Designing a nanobody against cystatin-B

The nanobody covers a surface of fish (Percomorphaceae) cystatin-B that runs from a helix across several strands to the adjoining loops, mixing charged and polar groups with exposed valine and leucine side chains. All structures and binding outcomes here are computed, not measured.

Target sequence: MAPKMLPVSFTDPRKPDEEIRNICVQMKPEAEKKTGKDYKVFHALEYRSQVVEGVNYLIKVDIGEKDHCLHLLVYQDLSGKNTLTGVKEAKMDDPLEPFNVNTA

Starting nanobody: EVQLVESGGGLVQPGGSLRLSCAASGGTSKYSYSGWFRQAPGKEREFVAAIITDDGSTAYADSVKGRFTISADNSKNTAYLQMNSLKPEDTAVYYCAKKARNAGADWGQGTLVTVSS

Modelled complex:
Amino acid sequence: MAPKMLPVSFTDPRKPDEEIRNICVQMKPEAEKKTGKDYKVFHALEYRSQVVEGVNYLIKVDIGEKDHCLHLLVYQDLSGKNTLTGVKEAKMDDPLEPFNVNTA
Amino acid sequence: EVQLVESGGGLVQPGGSLRLSCAASGGTSKYSYSGWFRQAPGKEREFVAAIITDDGSTAYADSVKGRFTISADNSKNTAYLQMNSLKPEDTAVYYCAKKARNAGADWGQGTLVTVSS
């Protein structure tokens, strides 16, 4: 559960490192559940981060499609546990921007 | 093994100030996150403030915004919490947490802050 915090801007986009790639791999099954699709390609392309009580990550993911990708919101708590808090299907050219996950 | 040592706690009158420090020693952990949490007797530990040392991003709990400032000195592997305009409800044991990405946080032993007339 994401903490109720004042908004702090996400960082500018950065290239993934091994740690971000590992988060991406870990989130794949839950992302597949949320989108209802199986992905043969699932690689981080870039990410942004935001400090809250833990850290929110916003990750752009290559799914093997030329014009389309996913944007993931992932919350990492203080135990190091990652939770997929949102998934958005996006165009490859879409900017990596935070999106609302609790519209209901 | 890394050890986190908080310091700077004590007794202070309402309206006063304290500066807490959290130094990491004895390890080679690549901390990117430093945070302060507090726990009053009989209550759950609550978030106070956090900083990402890579970019200086900060976050604050609503109850301390405008009064507390978190900062870091990366050359000393130390995080600070400047606490101004202290109130009796700020009385708690303050804990430092530091974590590397994708890892669990290390926690300090806590430092007591008492705000009382």
């Amino acid at each position: 559960m994401a903490p109720k915090m004042l908004p702090v801007s996400f960082t500018d986009p950065r290239k993934p490192d091994e740690e971000i790639r590992n988060i991406c791999v870990q989130m794949k099954p839950e992302a597949e559940k949320k989108t209802g699709k199986d992905y043969k390609v699932f690689h981080a392309l870039e990410y942004r981060s935001q400090v809250v009580e833990g850290v929110n990550y916003l990750i752009k993911v290559d799914i093997g499609e030329k014009d389309h990708c996913l944007h993931l919101l992932v919350y990492q708590d203080l135990s190091g546990k990652n939770t997929l808090t949102g998934v958005k299907e996006a165009k490859m050219d879409d900017p990596l921007e935070p999106f609302n996950v609790n519209t209901a | 093994e890394v050890q986190l040592v908080e310091s700077g706690g004590g007794l202070v009158q309402p309206g006063g100030s304290l500066r807490l420090s959290c130094a990491a020693s004895g390890g080679t952990s690549k901390y990117s996150y430093s945070g302060w949490f507090r726990q009053a007797p009989g209550k759950e530990r609550e978030f106070v403030a956090a900083i990402i040392t890579d970019d200086g991003s900060t976050a604050y709990a609503d109850s301390v915004k405008g009064r507390f400032t978190i900062s870091a000195d990366n050359s000393k592997n130390t995080a600070y919490l400047q606490m101004n305009s202290l109130k009796p409800e700020d009385t708690a044991v303050y804990y430092c947490a530091k974590k590397a990405r994708n890892a669990g946080a290390d926690w300090g032993q806590g430092t007591l802050v008492t705000v009382s007339s």

Numbering is sequential along each chain, not an antibody scheme. Initially, binder Y33, F37 and F47 gather around target residues V51 to V55, while CDR3 reaches from target E19 to Q76 and L78. Each round alters the parent sequence, the best nanobody so far.

Q: What does T58->D do in CDR2?

A: Predicted binding is about the same, so the parent sequence stays. Threonine and aspartate both only graze target V8 and V51, which probably leaves the added charge little to act on.

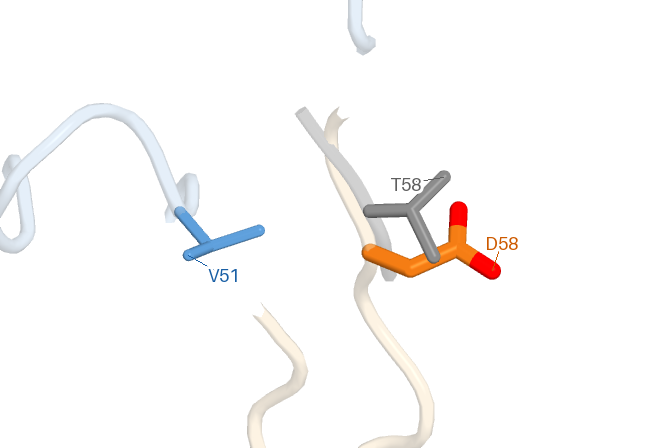
T58->D near target V51, with the old side chain gray, the new one orange and target residues blue. Dashes in these pictures mark polar contacts in a single prediction; only those that persist from model to model count as bonds in the text.

Q: What follows from R101->I in CDR3?

A: The variant is predicted to bind about as well and is not kept. Arginine forms salt bridges with target D17 and E19, contacts I20 and hydrogen-bonds to Y47 and Y57; isoleucine simply rests against E19. Binder K99 also loses its packing against target Q76, but binder N102 gains hydrogen bonds to target E19 and N82, which may compensate.

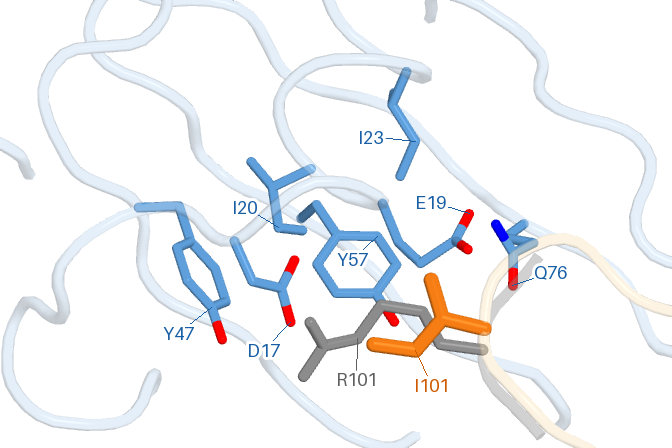
R101->I among target D17, E19, Y47 and Y57.

Q: How does T58->L fare?

A: It leaves predicted binding essentially unchanged, and threonine remains. Leucine skims target V8 and V51 just as threonine does, apparently burying little of its hydrophobic surface.

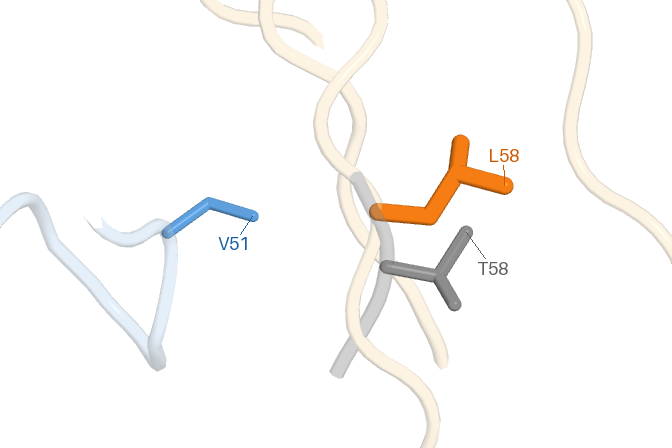
T58->L beside target V51.

Q: What happens with I52->V + T58->Q + G104->A, spanning CDR2 and CDR3?

A: The combination is predicted to bind better and becomes the parent sequence. Binder position 52 still meets target V51, and position 58 stays peripheral. Where glycine only brushes target L78, S79 and G80, alanine sits against S79. Its added methyl group is a plausible contributor, but the three substitutions cannot be credited separately.

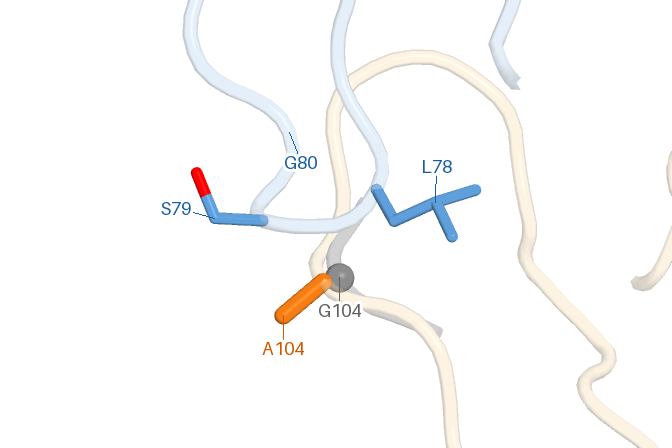
G104->A beside target L78, S79 and G80.

Q: What is the effect of N102->H in CDR3?

A: This design is predicted to bind worse and is dropped. Asparagine lies against target I23 and hydrogen-bonds to the E19 backbone and to Q76, linking helix and strand. The histidine variant cannot be placed reliably, so a poor match between its ring and those partners is only an inference.

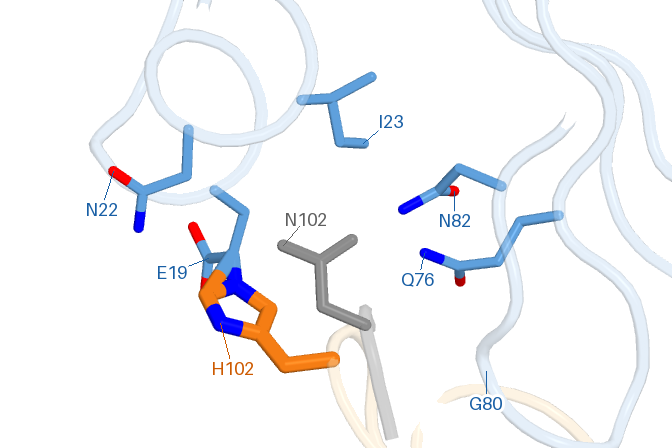
N102->H with target E19, I23, Q76 and N82.

Q: What does V52->L do in the binder's CDR2?

A: With leucine, the nanobody is predicted to bind better, and the substitution carries forward. Both side chains contact target V51. Leucine reaches farther than valine and branches farther from the backbone, so it may fit this hydrophobic spot more snugly.

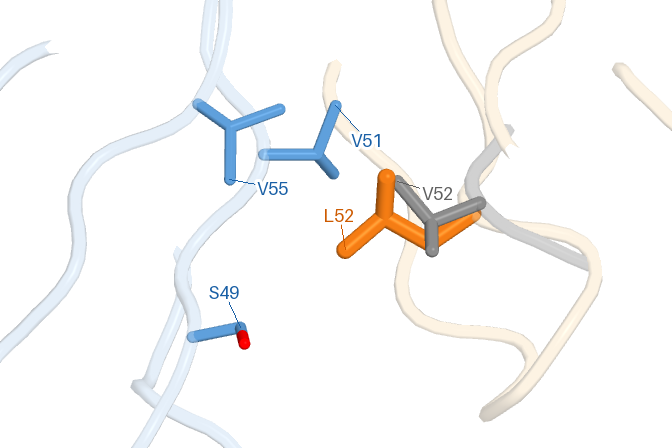
V52->L near target S49, V51 and V55.

Q: How does Y33->L + D54->L + R101->Y, with a substitution in each CDR, turn out?

A: It is predicted to bind far worse, and the parent sequence stands. Beforehand, binder Y33 nestles among target V51, E53, G54 and L78 and hydrogen-bonds to the E53 backbone. Binder D54 grazes target R14, and binder R101 pairs with acidic target D17 and E19. The variant has no dependable modelled arrangement. Losing tyrosine's ring and hydroxyl at position 33 could be costly, but this round isolates no single cause.

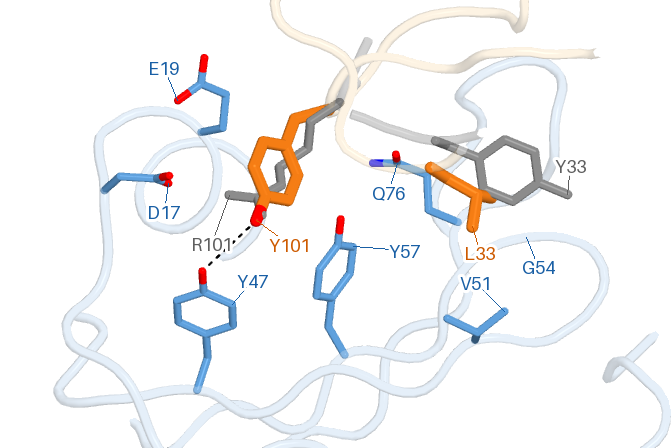
R101->Y and Y33->L with target D17, E19, V51, G54 and Y57.

Q: What comes of A104->F in CDR3?

A: Predicted binding is far worse, so alanine stays. Both residues touch target S79, and the contacts do not explain the drop. A rigid aromatic ring may be hard to accommodate beside this loop.

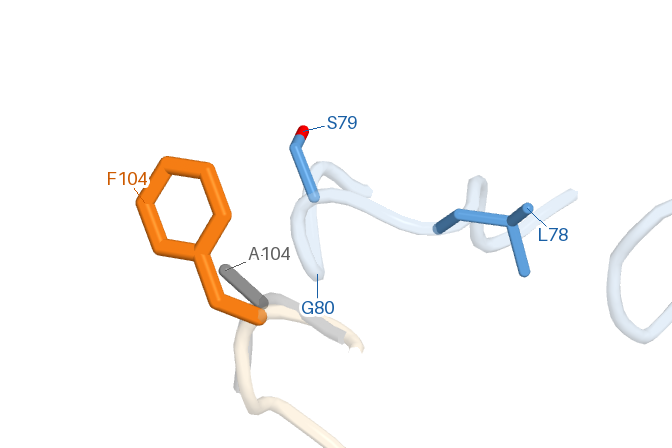
A104->F next to target L78, S79 and G80.

Q: What about D55->Q in CDR2?

A: The glutamine variant is predicted to bind better and takes over as the parent sequence. Aspartate contacts target T11; glutamine keeps that contact, reaches R14 and hydrogen-bonds to S49. Binder S57 also settles against target V51 and hydrogen-bonds to its backbone. The longer, neutral amide can both donate and accept hydrogen bonds, which may suit this polar patch.

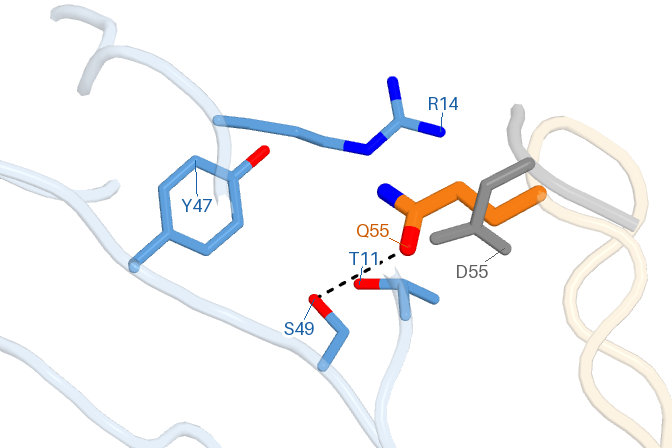
D55->Q among target T11, R14, Y47 and S49.

Q: Where does Q58->D lead?

A: No real change in binding is predicted, and glutamine is retained. Either residue makes only glancing contact with target V8 and V51. Binder S57 loses its packing against target V51 at no evident cost.

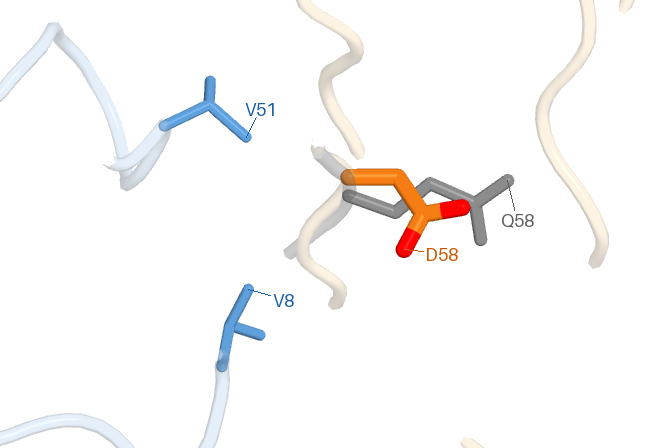
Q58->D near target V8 and V51.

Q: What does K30->S do in CDR1?

A: Predicted binding holds level, and the substitution is not adopted. Neither lysine nor serine contacts the target consistently, which likely explains why removing the charge matters little.

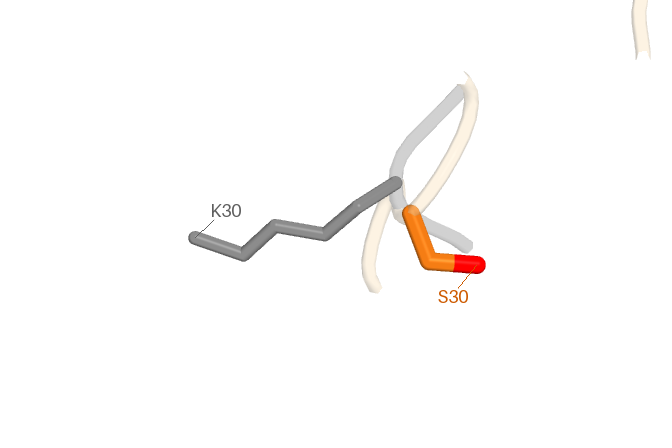
K30->S, with no target residue close enough to draw.

Q: How does N102->I fare?

A: Isoleucine is predicted to make the nanobody bind worse, so asparagine remains. It leans on target E19 but gives up the I23 contact and the hydrogen bonds to E19 and Q76. Binder R101 gains a backbone hydrogen bond to target Q76 while losing contact with I20. Together with the histidine result, this suggests the site prefers a compact amide.

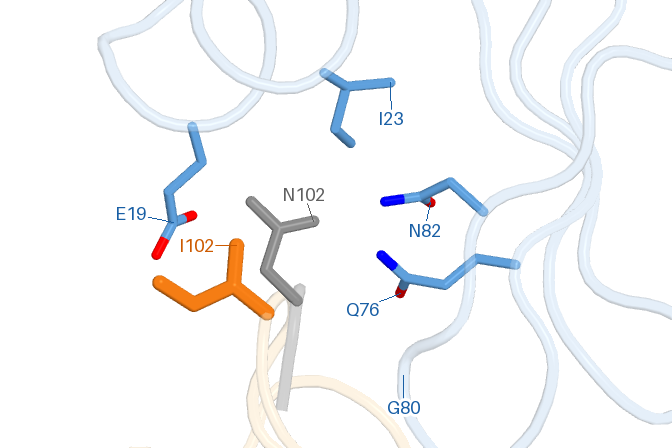
N102->I with target E19, I23, Q76 and N82.

Q: What is the effect of A104->M?

A: The two designs are predicted to bind similarly, and alanine is kept. Methionine likewise meets target S79. Since this long, flexible side chain is tolerated, phenylalanine's penalty probably reflects shape or rigidity more than size alone.

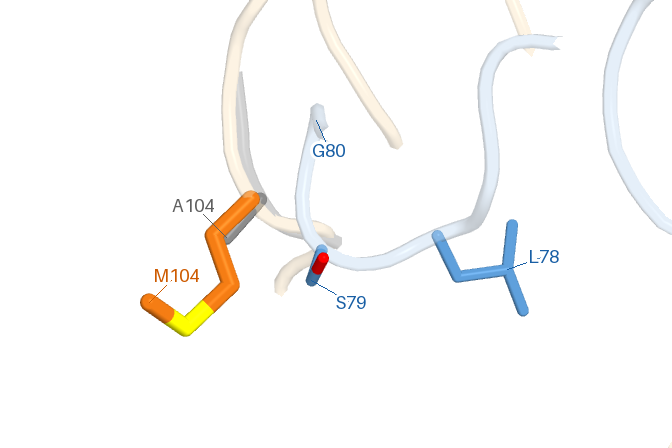
A104->M beside target L78, S79 and G80.

Q: What does R101->I do in the current parent sequence?

A: This time the variant is predicted to bind better, and it is carried forward. Isoleucine again keeps only contact with target E19, giving up arginine's salt bridges and its hydrogen bonds to target Y47 and Y57. Binder Y33 gains contact with target V55, and binder N102 hydrogen-bonds to target N82, while binder S57 and K99 lose packing against target V51 and Q76, respectively. The intervening substitutions may make this rearrangement worthwhile, though the contacts do not clearly explain why.

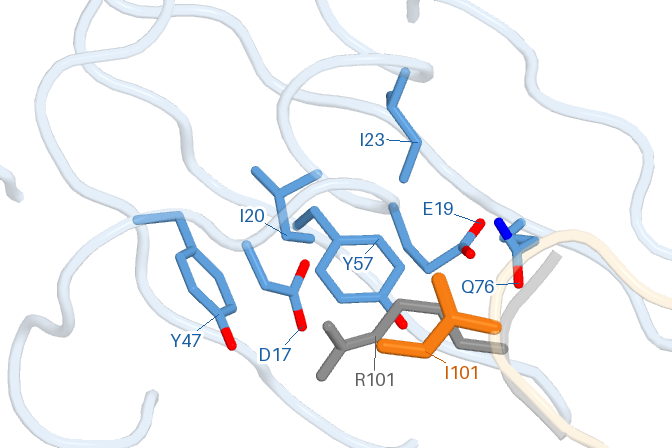
R101->I among target D17, E19, I20, Y47 and Y57.

Q: What happens when Q58->D is made in this background?

A: Binding is predicted to be much the same, leaving the parent sequence in place. Both residues again sit at the fringe of target V8 and V51.

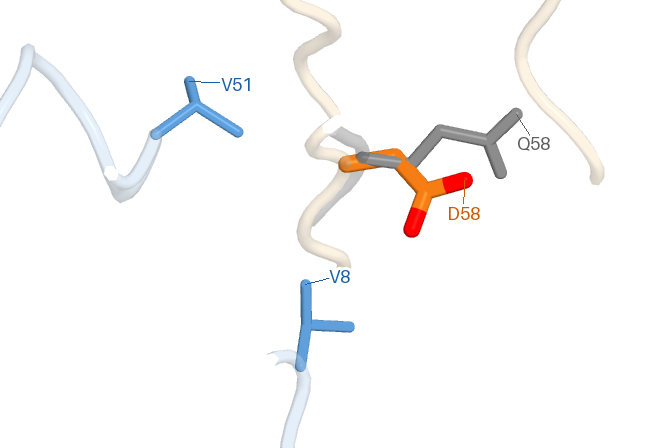
Q58->D beside target V8 and V51.

Q: What comes of Q55->Y?

A: Predicted binding is comparable, so glutamine stays. Tyrosine preserves contact with target T11 and R14 and trades a hydrogen bond to T11 for one to Y47, while binder L52 gains contact with target S49. The exchange appears roughly even.

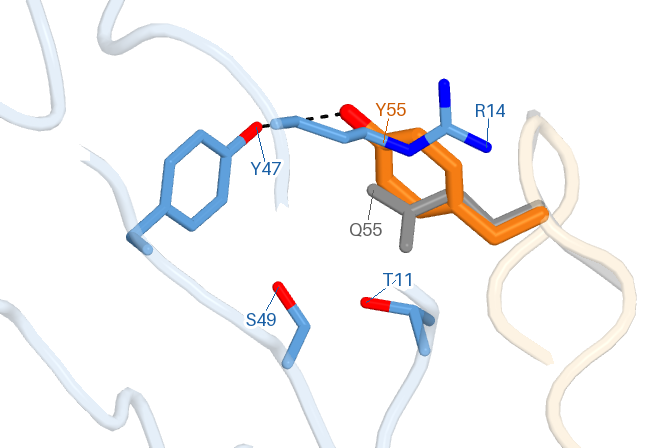
Q55->Y among target T11, R14, Y47 and S49.

The best design overall carries I52->L + D55->Q + T58->Q + R101->I + G104->A. It is predicted to bind far better than the starting nanobody, and its interface is modelled with confidence.

Final nanobody: EVQLVESGGGLVQPGGSLRLSCAASGGTSKYSYSGWFRQAPGKEREFVAAILTDQGSQAYADSVKGRFTISADNSKNTAYLQMNSLKPEDTAVYYCAKKAINAAADWGQGTLVTVSS

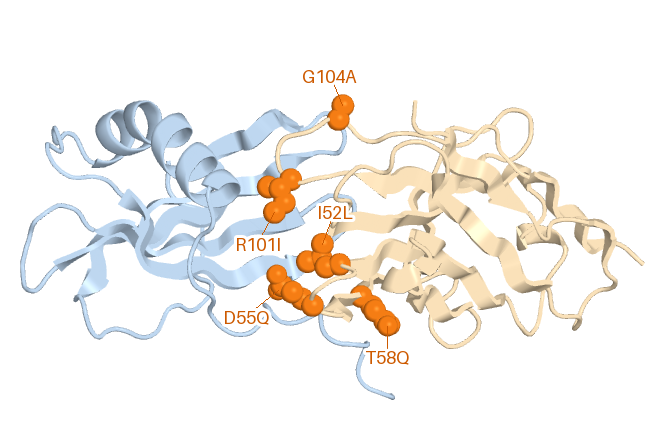
The final complex, with the target pale blue, the binder pale orange and side chains that differ from the start as orange spheres.

Against this target, the predictions favor hydrophobic and aromatic cover for target V51 to V55 and L78, supplied by binder Y33, F37, F47, L52, A59, A105 and W107. Of these, only position 52 is varied alone, and leucine is preferred to valine. Hydrogen bonds complement that cover: binder S57 and A105 engage the target backbone, and binder K99 and N102 engage target Q76.

Elsewhere on the binder, the predictions favor asparagine at 102, a neutral hydrogen-bonding residue such as glutamine or tyrosine at 55, and alanine or flexible methionine at 104. Isoleucine at 101 is favored once the other substitutions are present, while positions 30 and 58 appear indifferent to the residues tried. They argue against phenylalanine at 104, histidine or isoleucine at 102, and the combination Y33->L + D54->L + R101->Y.